The starting design is an 89-residue helical minibinder whose second and third helices lie across a patch of strands and loops on the target, an NAD/NADP transhydrogenase alpha subunit-like protein from Azospirillaceae.

Target sequence: MLDFRTHDDSMGQSTPTIEPSDSRHVIALAAGVPKVATVPTGARRVLISATADVWLQYGAAAALPTGDVLTGSAPELNPSARMVKGIPSLGLVSATECLVNLCFYG

Starting design: SELERLLEALIAAIEAGDSAAIIQSMSQMIQFLADSDDRDYEEAADRLRAYHAEAVRMYNEDGGKDFKAYKEIADRFLEEFRRVLRRNS

Co-folded model of the target and the binder:
């Protein structure tokens, strides 16, 4: 699994670019139907995108919030990038049929 | 003891017949072991990931309805975790 690192330009300066992940996953969600994605062994970082709003839960199945969740355990709406070392799964759910793209790095 | 609390949570999820709670408990147990600075715990976490991955695949296929199969996987996970506790207690 490729390491998540920046690359230098022709002048030796670090740039904000990274290589494409070699562990890219797509998960199809039906509206309101949760799925769980396995985090690959050795993954430490994930880039996340989706074709509609998506809720993520870490290490558990996700559920759509139906009101206030003030315990600190709410699923996260539309995270873009997260550290996932030691987290074996990502719970996914959307109110809308969509595709979720997960790109894992070491 | 955090390991004992995690063990009790998985047992409770199995007794409740709650497939999502089983996956959550397995994830918490794996994360605890993987976050340690102990190589034996990290290796145990890697072994336990296989059981968790199988439970996840089944959850995505049937939504947790075939609990008998989940229970078998969860029992094997639990047996392995208890083995880790005995070696390091």
């Amino acid at each position: 699994m490729l390491d998540f690192r920046t690359h230098d330009d022709s002048m030796g300066q670090s740039t904000p670019t990274i290589e494409p992940s070699d562990s890219r996953h797509v998960i199809a969600l039906a509206a309101g139907v949760p799925k769980v994605a396995t985090v690959p062994t050795g993954a430490r970082r994930v880039l996340i995108s989706a074709t509609a709003d998506v809720w993520l839960q870490y290490g558990a199945a996700a559920a759509l919030p139906t009101g206030d969740v003030l315990t600190g355990s709410a699923p996260e709406l539309n995270p873009s990038a997260r550290m996932v070392k030691g987290i074996p799964s990502l719970g996914l759910v959307s109110a809308t049929e969509c595709l979720v793209n997960l790109c894992f790095y070491g | 003891s955090e390991l004992e609390r995690l063990l009790e949570a998985l047992i409770a999820a199995i007794e409740a017949g709650d497939s999502a709670a089983i996956i959550q408990s397995m994830s918490q147990m794996i994360q605890f072991l993987a976050d340690s600075d102990d190589r034996d715990y990290e290796e145990a976490a890697d072994r336990l990931r296989a059981y968790h991955a199988e439970a996840v695949r089944m959850y995505n296929e049937d939504g947790g309805k075939d609990f008998k199969a989940y229970k078998e996987i969860a029992d094997r996970f639990l047996e392995e975790f208890r083995r880790v506790l005995r070696r390091n207690s």

On binder helix 2, Gln24, Ser27, Ile30 and Gln31 cover the target loops around Gly59 and Pro88. On helix 3, Arg49 and Asn60 hydrogen-bond to the target backbone, His52 meets target Pro88 and Ser89, and Val56 and Tyr59 share target Val36. All structures and binding effects are computed and would need experimental confirmation. Each design is built on, and compared with, the best one so far, called the template.

N60V likely disfavors complex formation. Binder Asn60 rests against target Lys35 and Val36 and hydrogen-bonds to the Val36 backbone. A valine side chain cannot make that bond, which may be why this design cannot be placed reliably on the target.

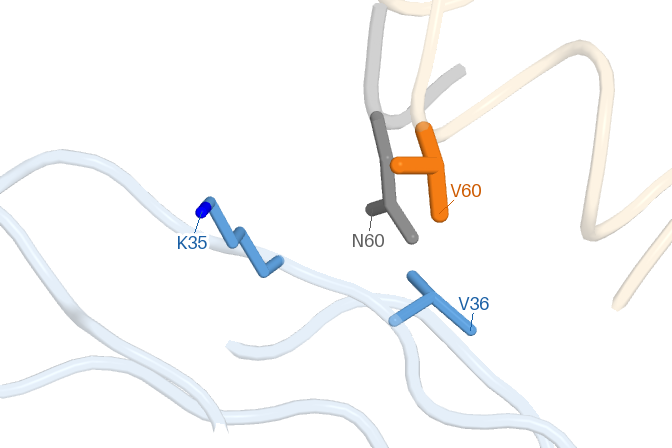
N60V beside target Lys35 and Val36, with the old side chain gray, the new one orange and target residues blue. In every panel, a dashed line is a polar contact in that particular model; a bond that most other predictions lack is treated as absent in the text.

As a result of S19P, predicted affinity falls. Binder Ser19 has no persistent target contact, yet the proline variant lacks a well-defined binding mode. Proline has no backbone amide hydrogen and may distort helix 2, which carries much of the interface.

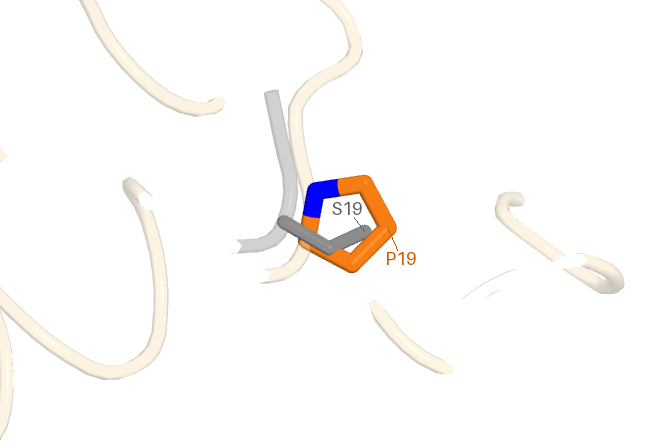
S19P, with no target residue near enough to draw.

What S27G, Y59F and N60V produce together is weaker predicted binding. They remove the side chains that hydrogen-bond to target Gly59 and Ser89 (binder Ser27) and to target Val36 (binder Asn60), along with the Tyr59 hydroxyl. Glycine may also loosen helix 2. The resulting placement is uncertain, and since N60V is unfavorable alone, the other two changes cannot be judged.

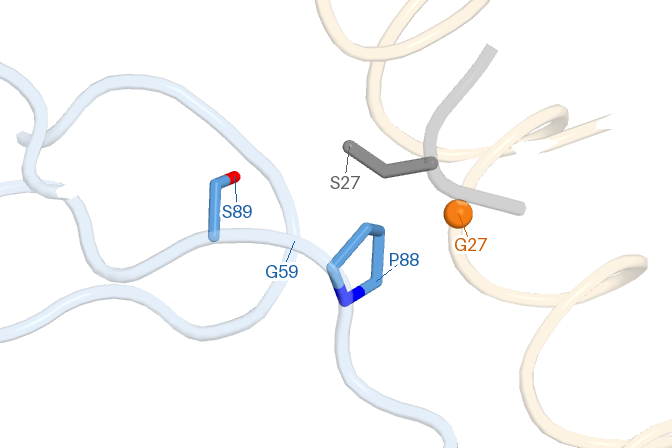
S27G with target Gly59, Pro88 and Ser89.

Q24K likely favors complex formation. Both glutamine and lysine at this helix 2 position lie against target Ala60. The longer aliphatic stem of lysine may suit that methyl group, but the contacts themselves do not explain the gain. This design becomes the template.

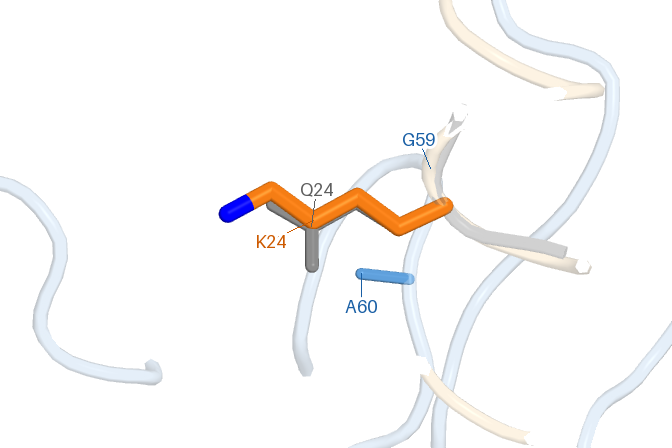
Q24K with target Gly59 and Ala60.

With Y59W, some affinity is predicted to be lost. On helix 3, tryptophan touches target Val36 and Ala61 just as tyrosine does, while the hydrogen bond to target Ser89 passes from binder Ser27 to His52. The larger ring may shift how the helices sit, and the template keeps Tyr59.

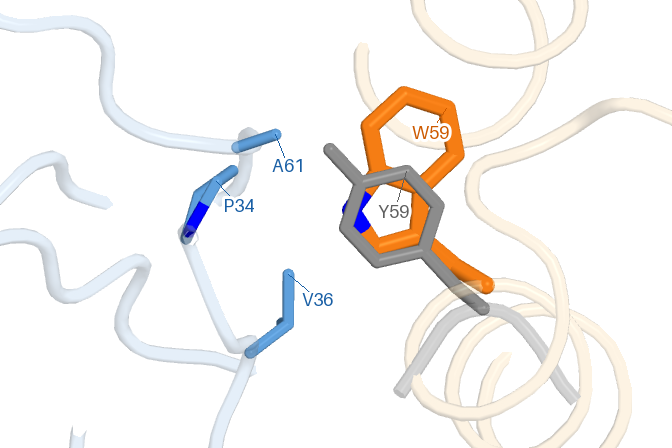
Y59W with target Pro34, Val36 and Ala61.

S27A, Q31Y and V56I together produce much tighter predicted binding. Binder Ala27 gives up the serine's hydrogen bonds but stays against target Gly59 and Pro88. Tyr31 extends the binder's reach from target Gly86 to Ile87, and Ile56 from target Val36 to Thr38. Elsewhere, binder Arg49 gains contact with target Thr41 and binder His52 hydrogen-bonds to target Ser89, while binder Asn60 loses its packing against target Val36. Broader nonpolar coverage is a plausible cause, although no single change can be credited. All three enter the template.

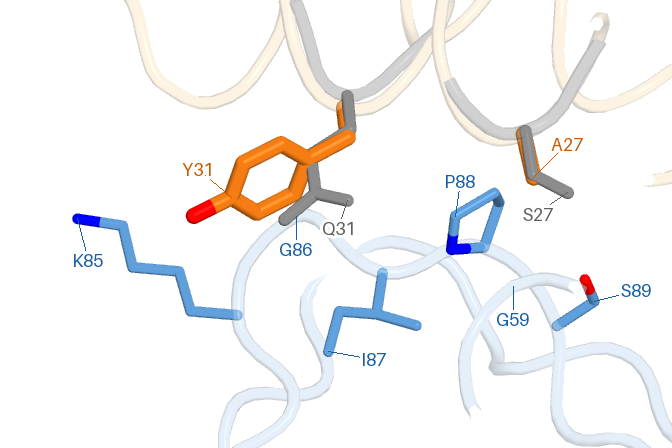
S27A and Q31Y with target Gly59 and the stretch from Lys85 to Ser89.

The combination of Y31R, D46N and R49K likely disfavors complex formation strongly. Binder Arg31 keeps target Gly86 but loses Ile87. Binder Lys49 only grazes target Thr41, lacking the arginine's hydrogen bond to the Val39 backbone and its contact with Pro88. Binder position 46 remains marginal, and Ile56 parts from target Thr38. Losing the aromatic ring and the guanidinium at position 49 may loosen both helices at once, and the changes are dropped.

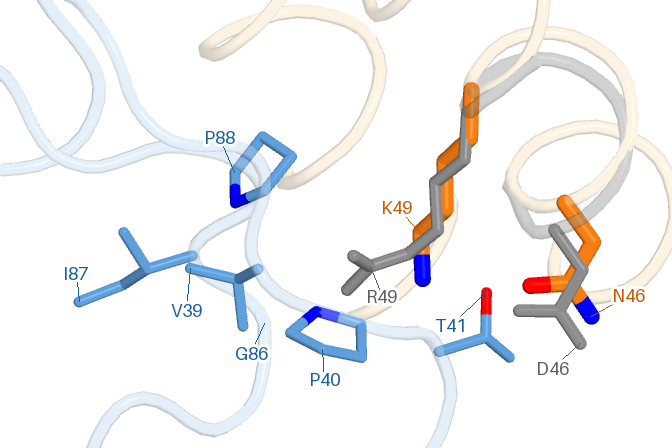
R49K and D46N with target Val39 to Thr41 and Gly86 to Pro88.

As a result of D35M, affinity is gained in the model. Binder Asp35, on helix 2, makes no lasting target contact, whereas methionine reaches target Lys85. Its flexible, nonpolar side chain probably lies along the lysine's aliphatic stem, extending the interface. Met35 joins the template.

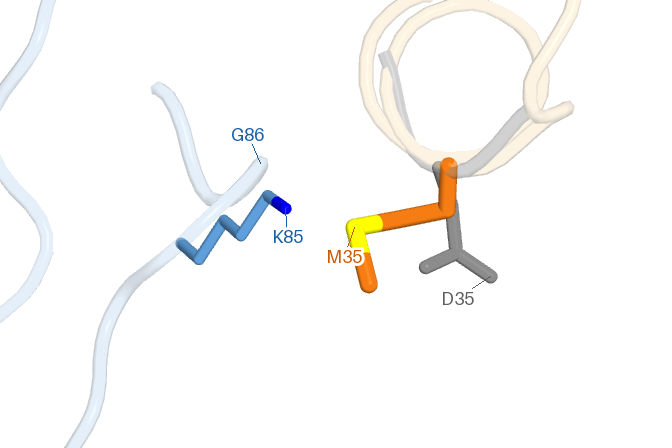
D35M with target Lys85 and Gly86.

What A44M, Y59W and I73V produce is weaker computed binding. Binder positions 44 (helix 3) and 73 (helix 4) do not engage the target before or after. Binder Trp59 retains target Ala61 but loses Val36, making it the most visible suspect, though effects within the binder are not excluded. The template stands.

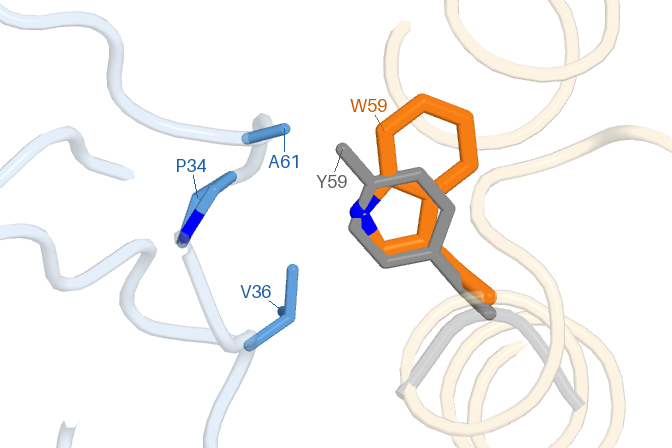
Y59W near target Pro34, Val36 and Ala61.

Y59W alone, made on the current template, likely disfavors complex formation. Contact with target Val36 is again lost, so that loss needs neither of the accompanying changes. Tryptophan is also unfavorable on the earlier template, where the contact survives, suggesting that the indole fits this site less well in general. Tyr59 stays.

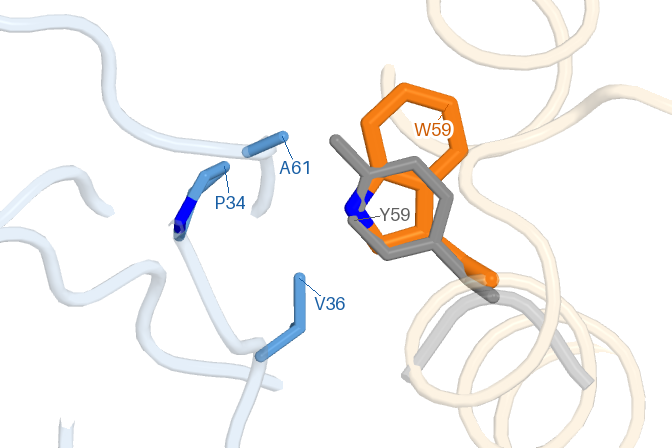
The single change Y59W with target Pro34, Val36 and Ala61.

As a result of H52R, predicted affinity drops sharply. Binder His52, on helix 3, sits against target Pro88 and Ser89 and hydrogen-bonds to the latter. The compact ring seems to supply packing and polarity at a distance that the long, charged arginine cannot match. No dependable complex emerges, and His52 is retained.

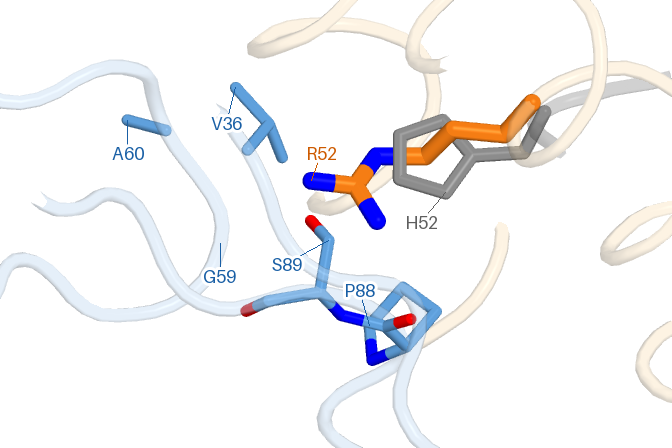
H52R laid onto the earlier design's pose, with target Val36, Gly59, Ala60, Pro88 and Ser89.

A27V produces much weaker modelled binding. Binder Ala27 fits against target Gly59 and Pro88, where the helix presumably passes close to the loops. Branched valine may be too bulky there and is also less suited to a helix. Its design has no clear docking position, and alanine is kept.

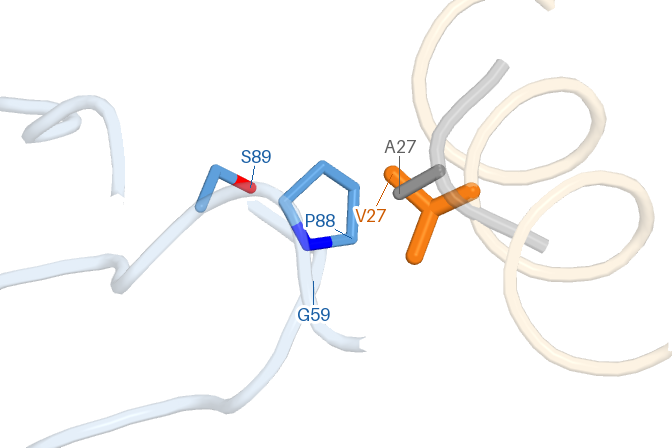
A27V with target Gly59, Pro88 and Ser89.

K24Y is expected to strongly disfavor complex formation. Tyrosine still contacts target Ala60, as lysine does, so the contacts leave this large penalty unexplained. A rigid ring may adapt to the loop less readily than the flexible lysine or glutamine. The template keeps Lys24.

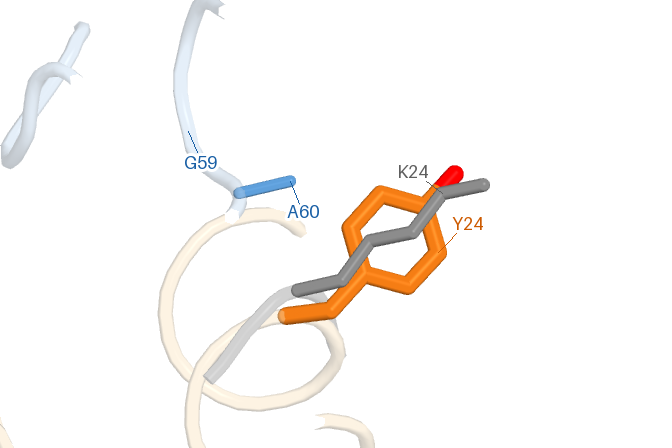
K24Y with target Gly59 and Ala60.

With A20E, predicted affinity is neither appreciably gained nor lost. Binder Ala20, on helix 2, only brushes target Ala61, and glutamate makes fuller contact. Alanine offers the carboxylate no complementary charge, which may be why the added contact brings little. The change is not adopted.

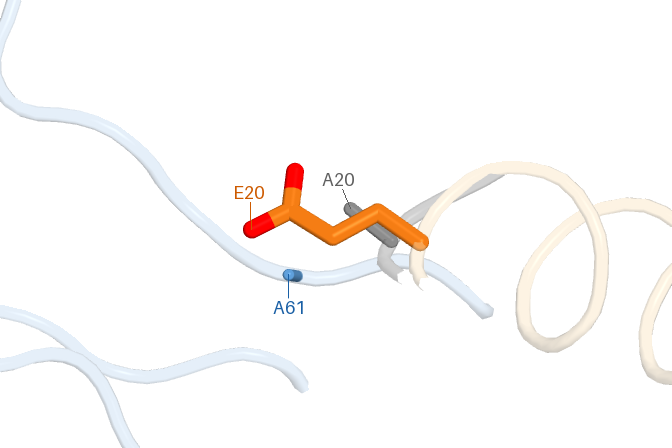
A20E with target Ala61.

What D46N produces is essentially unaltered predicted binding. Aspartate and asparagine at this helix 3 position both rest against target Thr41, so the negative charge appears dispensable. This also suggests that D46N contributes little to the earlier loss with Y31R and R49K. The template retains Asp46.

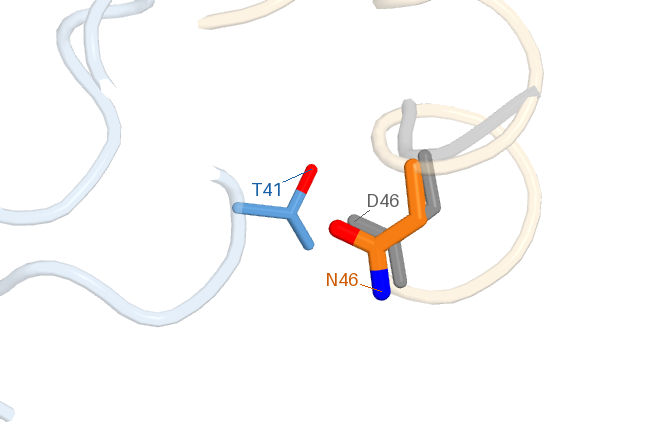
D46N with target Thr41.

Together, I23E, R49K and Y59R likely disfavor complex formation to a large degree. Binder Glu23 has only a glancing contact with target Gly59. Binder Lys49 keeps target Pro88 but loses Thr41 and the Val39 hydrogen bond, and binder Arg59 scarcely reaches target Val36 and Ala61. Binder His52 and Asn60 also withdraw from target Ser89 and Lys35, respectively. A new salt bridge from binder Glu42 to target Lys85 apparently cannot compensate. The loss cannot be assigned to one change, and none is kept.

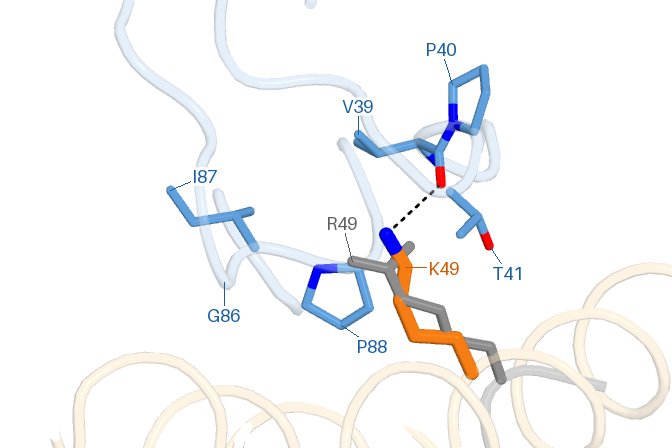
R49K with target Val39 to Thr41 and Gly86 to Pro88.

As a result of I30Y, Y31S and D46S, much of the predicted affinity is lost. In the template, these three positions meet target Pro88, the Gly86–Ile87 pair and Thr41, respectively. Tyrosine at 30 may crowd the proline, while the short serines may fail to reach their partners. The complex is too uncertain to distinguish these possibilities, and the template is unchanged.

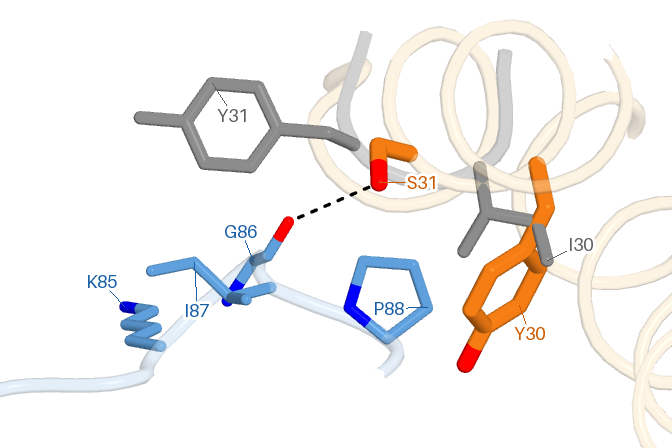
Y31S and I30Y with target Lys85, Gly86, Ile87 and Pro88.

Q28A likely leaves complex formation about the same. Neither side chain makes sustained contact with the target, and alanine is probably well accommodated in helix 2. The change is not carried forward.

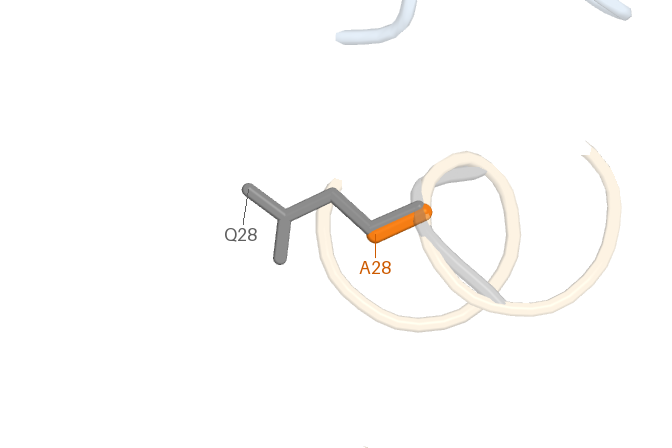
Q28A, with no target residue close enough to show.

The best design overall carries Q24K, S27A, Q31Y, D35M and V56I. Its interface is modelled with confidence, and it is predicted to bind far better than the starting design.

Final design: SELERLLEALIAAIEAGDSAAIIKSMAQMIYFLAMSDDRDYEEAADRLRAYHAEAIRMYNEDGGKDFKAYKEIADRFLEEFRRVLRRNS

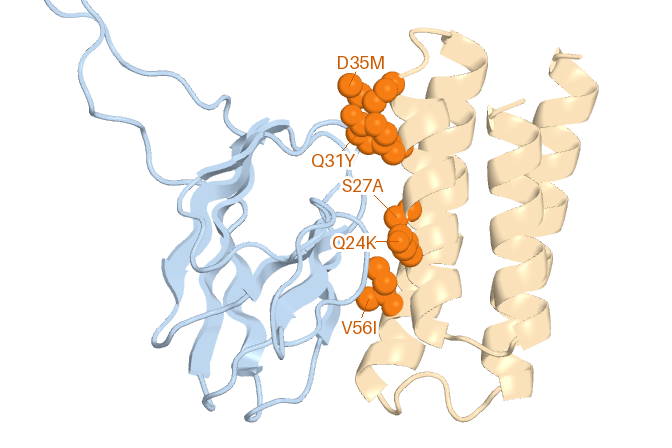
The final complex, with the target pale blue, the binder pale orange and side chains that differ from the start as orange spheres.

The predictions favor a binder that covers this target's small and nonpolar residues with closely sized side chains. On helix 2, that means a small alanine at 27 against target Gly59 and Pro88, isoleucine at 30 against the same proline, and flexible lysine at 24 beside target Ala60. Methionine at 35 adds target Lys85, and tyrosine at 31, tested only in combinations, spans target Gly86 and Ile87.

On helix 3, the favored arrangement sets Ile56 and Tyr59 around target Val36, supported by hydrogen bonds from binder Arg49 and Asn60 to the backbone of target Val39 and Val36, and from binder His52 to target Ser89. The case for Ile56 and Arg49 likewise rests on combined changes. Binder positions 20, 28 and 46 tolerate the single changes tried, without benefit. The predictions argue against proline at 19, valine at 60, and bulkier replacements at 24, 27, 52 and 59.